# Substitutions in a minibinder against a Paenibacillaceae excinuclease

The target is an excinuclease from Paenibacillaceae, possibly a single domain of it.

Target sequence: MNTRYRITRNADGNHPDQVMSVDEYKSYFGTQPDFEYTKEYSFRSAETTMTIQGDFFLWHVGEATIPFRYYEGDLYVAVSHEIIFQKMIEIAEHFDAQYIEG

Starting binder sequence: GLPKRFEIIVDFPEAENIAEEVKSFIADNGFKYKYDPKKKRMTVTLADGAKTPSLNRMEEIMIDLNDLARSQGQRPKTMLLRQVN

This is the structural model for those sequences.
Amino acid sequence: MNTRYRITRNADGNHPDQVMSVDEYKSYFGTQPDFEYTKEYSFRSAETTMTIQGDFFLWHVGEATIPFRYYEGDLYVAVSHEIIFQKMIEIAEHFDAQYIEG
Amino acid sequence: GLPKRFEIIVDFPEAENIAEEVKSFIADNGFKYKYDPKKKRMTVTLADGAKTPSLNRMEEIMIDLNDLARSQGQRPKTMLLRQVN
Repeated sequence: MNTRYRITRNADGNHPDQVMSVDEYKSYFGTQPDFEYTKEYSFRSAETTMTIQGDFFLWHVGEATIPFRYYEGDLYVAVSHEIIFQKMIEIAEHFDAQYIEG
Repeated sequence: GLPKRFEIIVDFPEAENIAEEVKSFIADNGFKYKYDPKKKRMTVTLADGAKTPSLNRMEEIMIDLNDLARSQGQRPKTMLLRQVN
């Protein structure tokens, strides 16, 4: 199942003071050897190379690369496998955040 | 939200001009385009008054635009979504 989630500390929209900056995520993920911060994410669709600019924390797991995207305080991830779901929960617990199917 | 000003840059090495179906798709999704035939490059931007799509919708639009262009024999080499100031 491929389900999209959002990791957030502002699930109800009433806690703007708890919204995290990209630098706070960079500080955490900088200690995690299997994550790479980048300002863009590229993938292939047919024979076309597609690139999206943004703030990405790429999780390298085996041969796969799983993008966690920072956007306005939240991290977005598509979960297609149990191992990704467990990593998402680990990150959410570290930040004392909720995860919301979106 | 998403950046209010963004563009999709498409390198179209095989296109002499933009196919009518591609033009229609761009307009139908609330975008406008410019095509530089010397560079073989199309720049797609949000039309005046149109709503900014979500990030997920932008990725879907990029994939659908690529599939459509390929079906018309206009095979993009690269597509870039970037924010403009």

Every structure here is predicted, and every statement about binding is inferred from those predictions rather than measured.

## Step 1: p.Lys77Arg and p.Arg82Val

Together, p.Lys77Arg and p.Arg82Val leave predicted affinity about the same, so the starting binder remains the parent sequence. Both lie in binder strand 4. Position 77 hydrogen-bonds to target Thr49 backbone to backbone with either side chain, and valine rests against target Gln53 as arginine does.

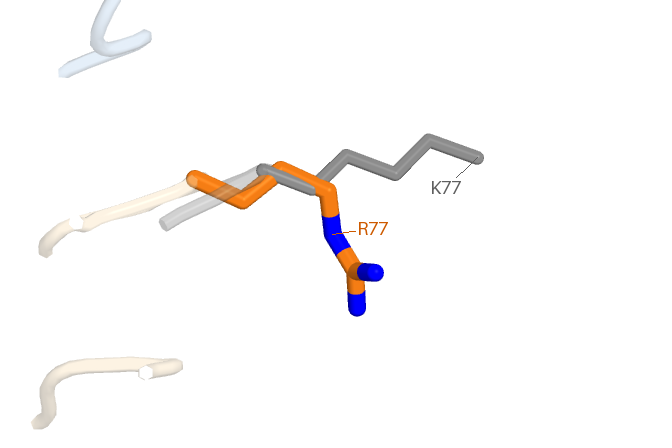
The p.Lys77Arg site, with the old side chain gray and the new one orange; target residues, blue in close-ups, are too distant to appear here. The close-ups each come from a single predicted structure, whose polar contacts are dashed; the text follows the consensus of the predictions, so the two can differ.

## Step 2: p.Asn66Tyr

In binder helix 2, p.Asn66Tyr makes no appreciable difference in silico and is set aside. Tyrosine keeps the hydrogen bond to the backbone of target Ser45 and exchanges one with Thr48 for another with Ser45. Binder Arg75 gains a salt bridge to target Glu47 while binder Arg70 loses its contacts, so the changes may cancel.

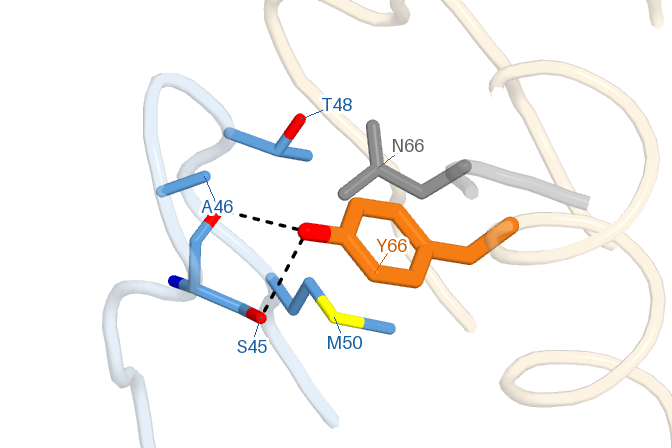
The p.Asn66Tyr site with target Ser45, Ala46, Thr48 and Met50.

## Step 3: p.Arg70Leu and p.Arg82Lys

With p.Arg70Leu and p.Arg82Lys, the design is about as likely to bind, by the model, and the parent sequence stays. Leucine in helix 2 cannot reproduce arginine's hydrogen bond to target Thr48 and only grazes Ala46, suggesting that this bond is dispensable. Binder Lys82 still meets target Gln53.

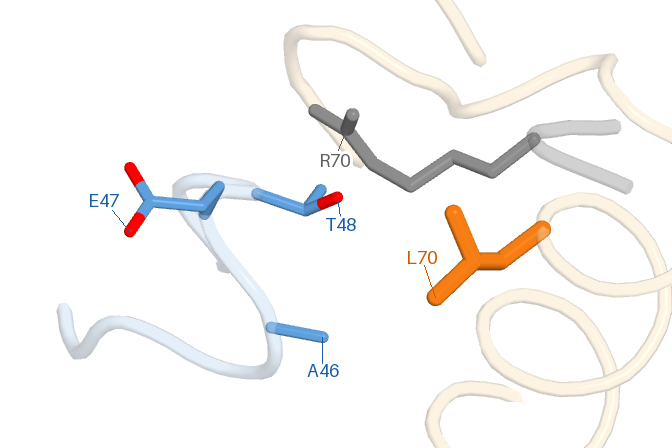
The p.Arg70Leu site beside target Ala46, Glu47 and Thr48.

## Step 4: p.Lys77Met

The substitution p.Lys77Met is neutral in silico and is not kept. The backbone hydrogen bond to target Thr49 survives removal of the positive charge, consistent with a strand position that works through its main chain.

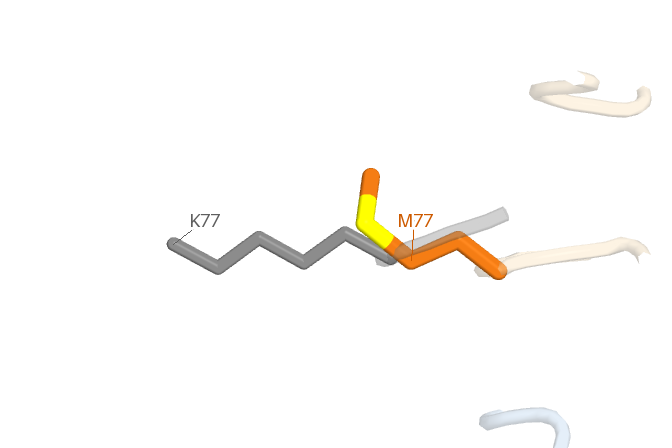
The p.Lys77Met site, with no target residue near enough to draw.

## Step 5: p.Leu80Ala

Predicted affinity holds steady with p.Leu80Ala, and the parent sequence is unchanged. Leucine in strand 4 lies against target Thr51 and Gln53, whereas alanine scarcely reaches Thr51. A new hydrogen bond from the backbone of binder Gln83 to target Gln53 may compensate.

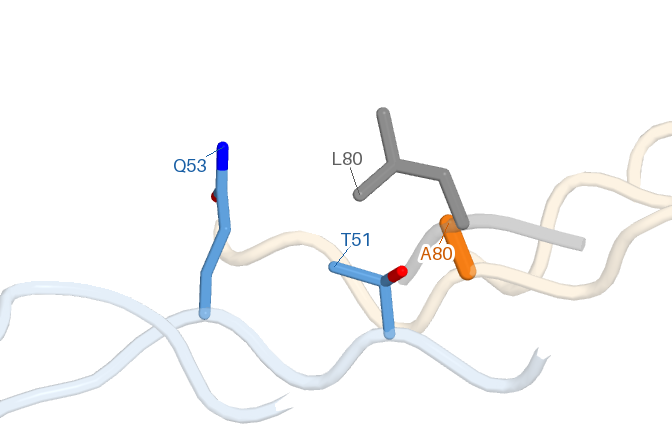
The p.Leu80Ala site with target Thr51 and Gln53.

## Step 6: p.Met62Ile

The p.Met62Ile variant matches the parent sequence in silico and is set aside. From helix 2, isoleucine keeps methionine's contact with target Met50 and adds Ile52. This extra hydrophobic contact brings no evident advantage.

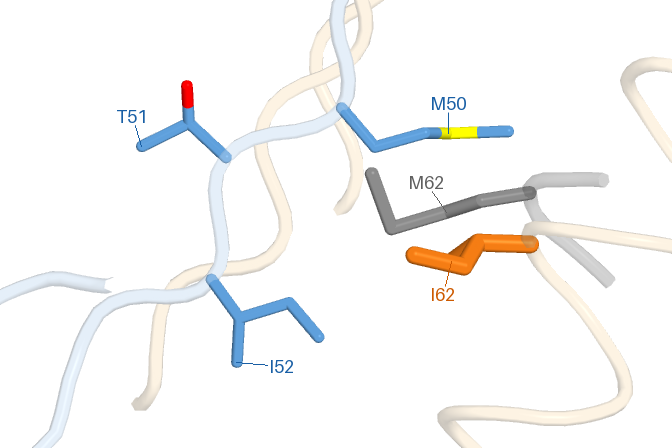
The p.Met62Ile site facing target Met50, Thr51 and Ile52.

## Step 7: p.Asn66His

Little change in affinity is expected from p.Asn66His, which is not carried forward. Histidine retains the hydrogen bond to target Thr48 but loses the one to the Ser45 backbone. As with tyrosine, binder Arg75 pairs with target Glu47. The position appears to accept several side chains capable of hydrogen bonding.

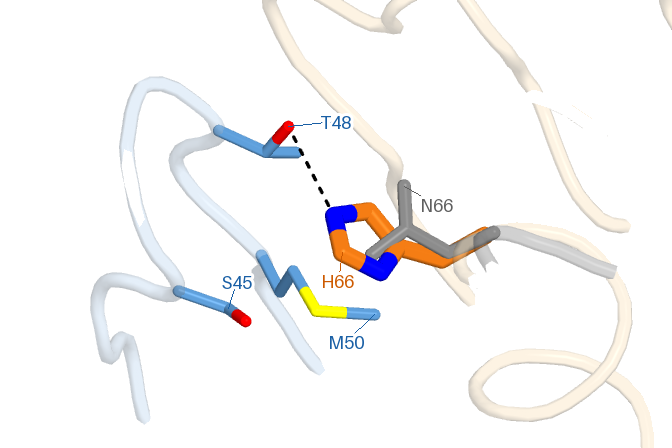
The p.Asn66His site with target Ser45, Thr48 and Met50, the old binder overlaid on the new pose.

## Step 8: p.Met79Asn and p.Leu81His

Combining p.Met79Asn and p.Leu81His makes the design far less likely to bind, by the model, and both are dropped. In the parent sequence, these strand 4 residues form backbone hydrogen bonds with target Thr49, Thr51 and Gln53, while their side chains cover target Thr48, Met50 and Ile52.

The variant cannot be placed reliably on the target, so its contacts are unknown. Polar side chains plausibly suit this hydrophobic patch poorly, although neither substitution can be blamed individually.

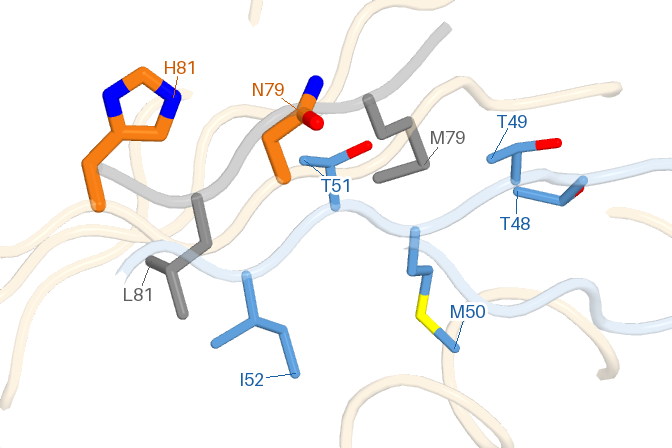
The p.Met79Asn and p.Leu81His sites with target Thr48 through Ile52.

## Step 9: p.Glu59Lys and p.Arg70Lys

The helix 2 pair p.Glu59Lys and p.Arg70Lys is expected to reduce affinity and is discarded. Binder residue 59 leaves target Ile52 for Tyr41 and Phe43, and binder Lys70 lacks arginine's hydrogen bond to target Thr48. Binder Asn56 also loses its bond to target Arg4.

Because step 3 tolerates losing Arg70, the charge reversal at position 59 is the likelier cause, but it is not tested alone.

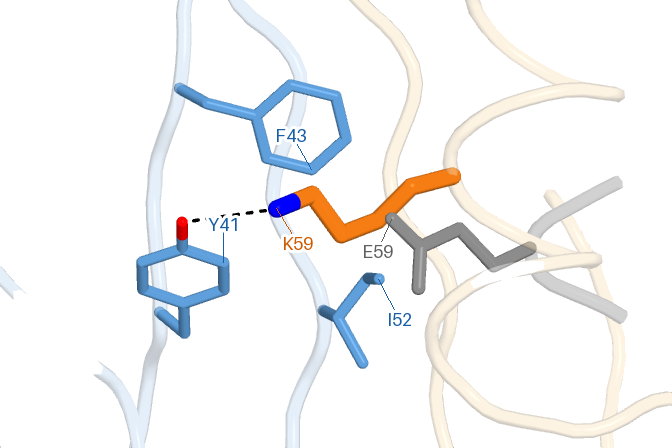
The p.Glu59Lys site with target Tyr41, Phe43 and Ile52.

## Step 10: p.Leu55Glu

In silico, p.Leu55Glu performs on a par with the parent sequence, which stays. Like leucine, this helix 2 glutamate lies against target Arg69, and it adds a salt bridge there. The cost of desolvating a charge, or the lost hydrogen bond between binder Asn56 and target Arg4, may offset it.

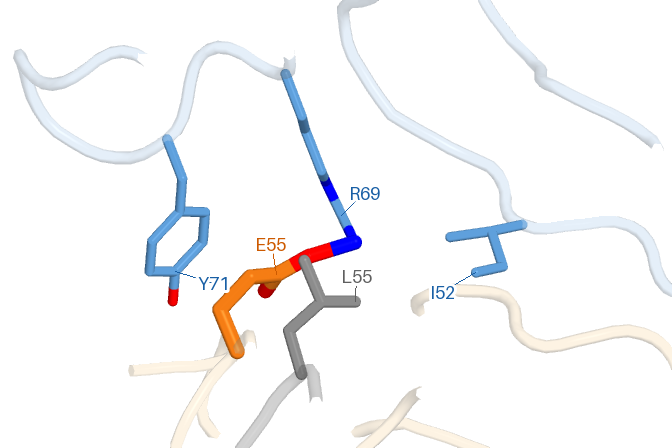
The p.Leu55Glu site near target Ile52, Arg69 and Tyr71.

## Step 11: p.Leu55Tyr

Modelled binding is essentially unchanged by p.Leu55Tyr, so leucine remains. The ring contacts target Arg69 and Tyr71, and the tyrosine hydrogen-bonds to the backbone of target Gln53. Binder Asn56 again loses its bond to target Arg4, possibly another even trade.

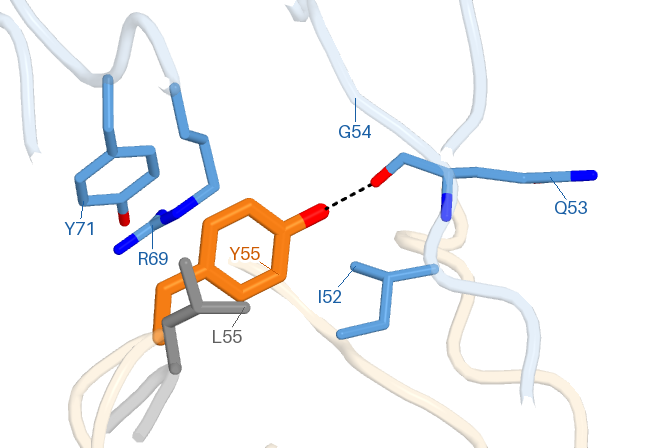
The p.Leu55Tyr site with target Ile52, Gln53, Gly54, Arg69 and Tyr71.

## Step 12: p.Leu2Tyr

The substitution p.Leu2Tyr is expected to enhance affinity and enters the parent sequence. Leucine in this N-terminal loop makes no consistent target contact, and tyrosine only brushes target Gln53, Arg69 and Tyr71.

Elsewhere, binder Pro3 meets target Tyr71, binder Leu55 meets target Tyr76, and binder Asn56 shifts its hydrogen bond from target Arg4 to the Gly102 backbone. The benefit may be indirect, since tyrosine's own contacts explain little.

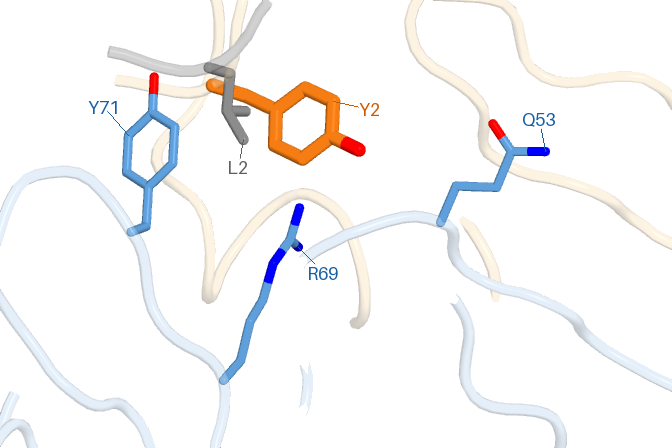
The p.Leu2Tyr site with target Gln53, Arg69 and Tyr71.

## Step 13: p.Pro76Asp and p.Thr78Asn

A variant carrying p.Pro76Asp and p.Thr78Asn underperforms the new parent sequence by a wide margin in silico and is dropped. Binder Pro76, just before strand 4, hydrogen-bonds through its backbone to target Thr48, which aspartate hardly reaches. Position 78 makes only glancing contact with target Thr48 and Thr49 either way.

Farther off, binder Asn56 and Glu59 lose contacts with target Arg4. Proline's rigidity may help align the strand, but the two substitutions cannot be separated.

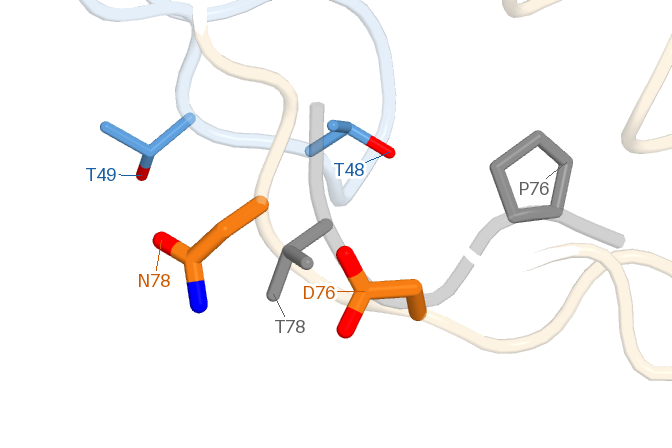
The p.Pro76Asp and p.Thr78Asn sites with target Thr48 and Thr49, the old binder overlaid on the new pose.

## Step 14: p.Met62Phe

With p.Met62Phe, the design is more likely to bind, by the model, and becomes the parent sequence. Methionine at this stage touches target Met50 and Ile52; phenylalanine covers both and Thr51 as well. Binder Phe6 also meets target Tyr71, and binder Glu59 gains a salt bridge to target Arg69.

A broad ring may fill this hydrophobic surface better than methionine or isoleucine, though step 6 tests isoleucine in an earlier background.

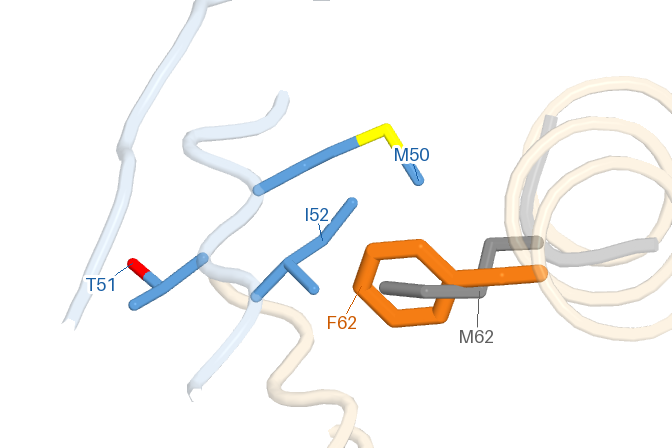
The p.Met62Phe site facing target Met50, Thr51 and Ile52.

## Step 15: p.Phe6Trp and p.Pro13Val

The combination of p.Phe6Trp and p.Pro13Val outperforms the parent sequence in silico, and both are carried forward. Tryptophan in strand 1 keeps the contact with target Tyr71 using a larger aromatic surface, while loop position 13 has no stable target contact before or after.

Hydrogen bonds appear from binder Asn56 to target Arg4 and from binder Gln83 to target Tyr71. Aromatic packing, an altered loop or both could be responsible.

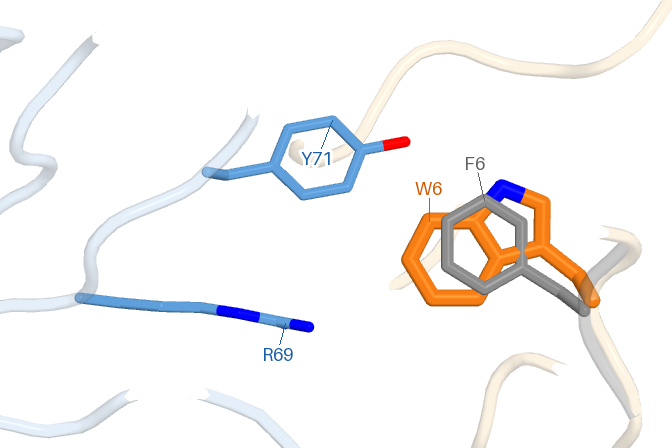
The p.Phe6Trp site with target Arg69 and Tyr71.

## Step 16: p.Arg82Gln

No real shift in predicted affinity follows p.Arg82Gln, so arginine stays. Glutamine lies against target Gln53, as arginine, valine and lysine do, suggesting that this contact needs no charge.

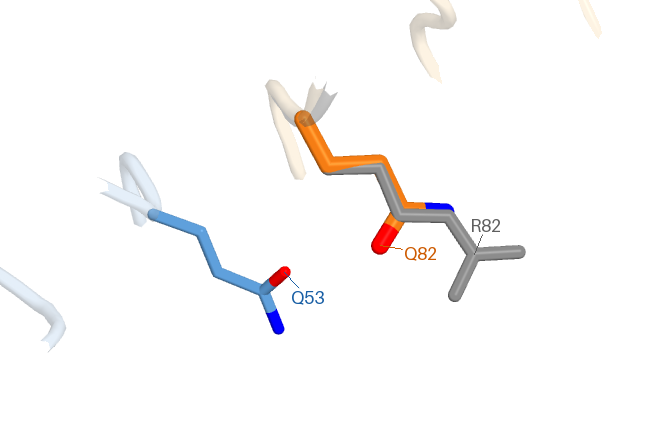
The p.Arg82Gln site beside target Gln53.

## The resulting design

The best design overall comes from step 15 and carries p.Leu2Tyr, p.Phe6Trp, p.Pro13Val and p.Met62Phe. It far outperforms the starting binder in silico, and its interface is predicted with confidence.

Final binder sequence: GYPKRWEIIVDFVEAENIAEEVKSFIADNGFKYKYDPKKKRMTVTLADGAKTPSLNRMEEIFIDLNDLARSQGQRPKTMLLRQVN

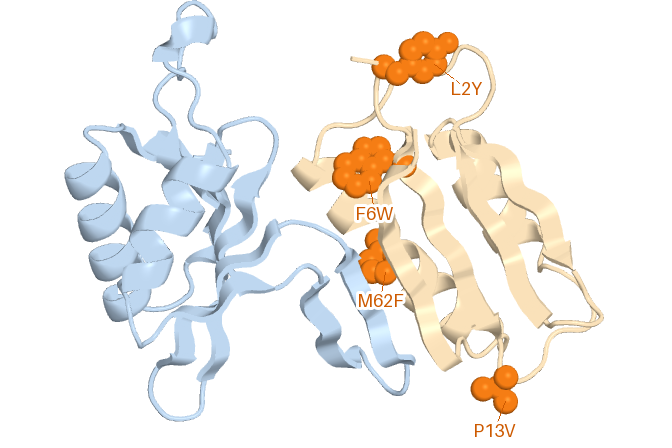
The final complex, with the target pale blue, the binder pale orange and side chains that differ from the start as orange spheres.

## What this target wants from a binder

The predictions favor a binder strand that pairs, through the backbone of positions 77, 79 and 81, with target Thr49, Thr51 and Gln53. Hydrophobic binder Met79 and Leu81, with an aromatic Phe62, cover target Met50 and Ile52, and binder Pro76 leads into the strand.

Around that core, they favor binder Tyr2 and Trp6 near target Tyr71, the tryptophan being tested only alongside Val13. An acidic binder Glu59 complements target Arg4 and Arg69, and position 66 supplies hydrogen bonds around target Ser45 and Thr48. Binder positions 55, 66, 77, 80 and 82 tolerate the alternatives tried without predicted gain.

The changes to avoid, by the model, each come as a pair: polar residues at 79 and 81, aspartate at 76 with asparagine at 78, and lysines at 59 and 70.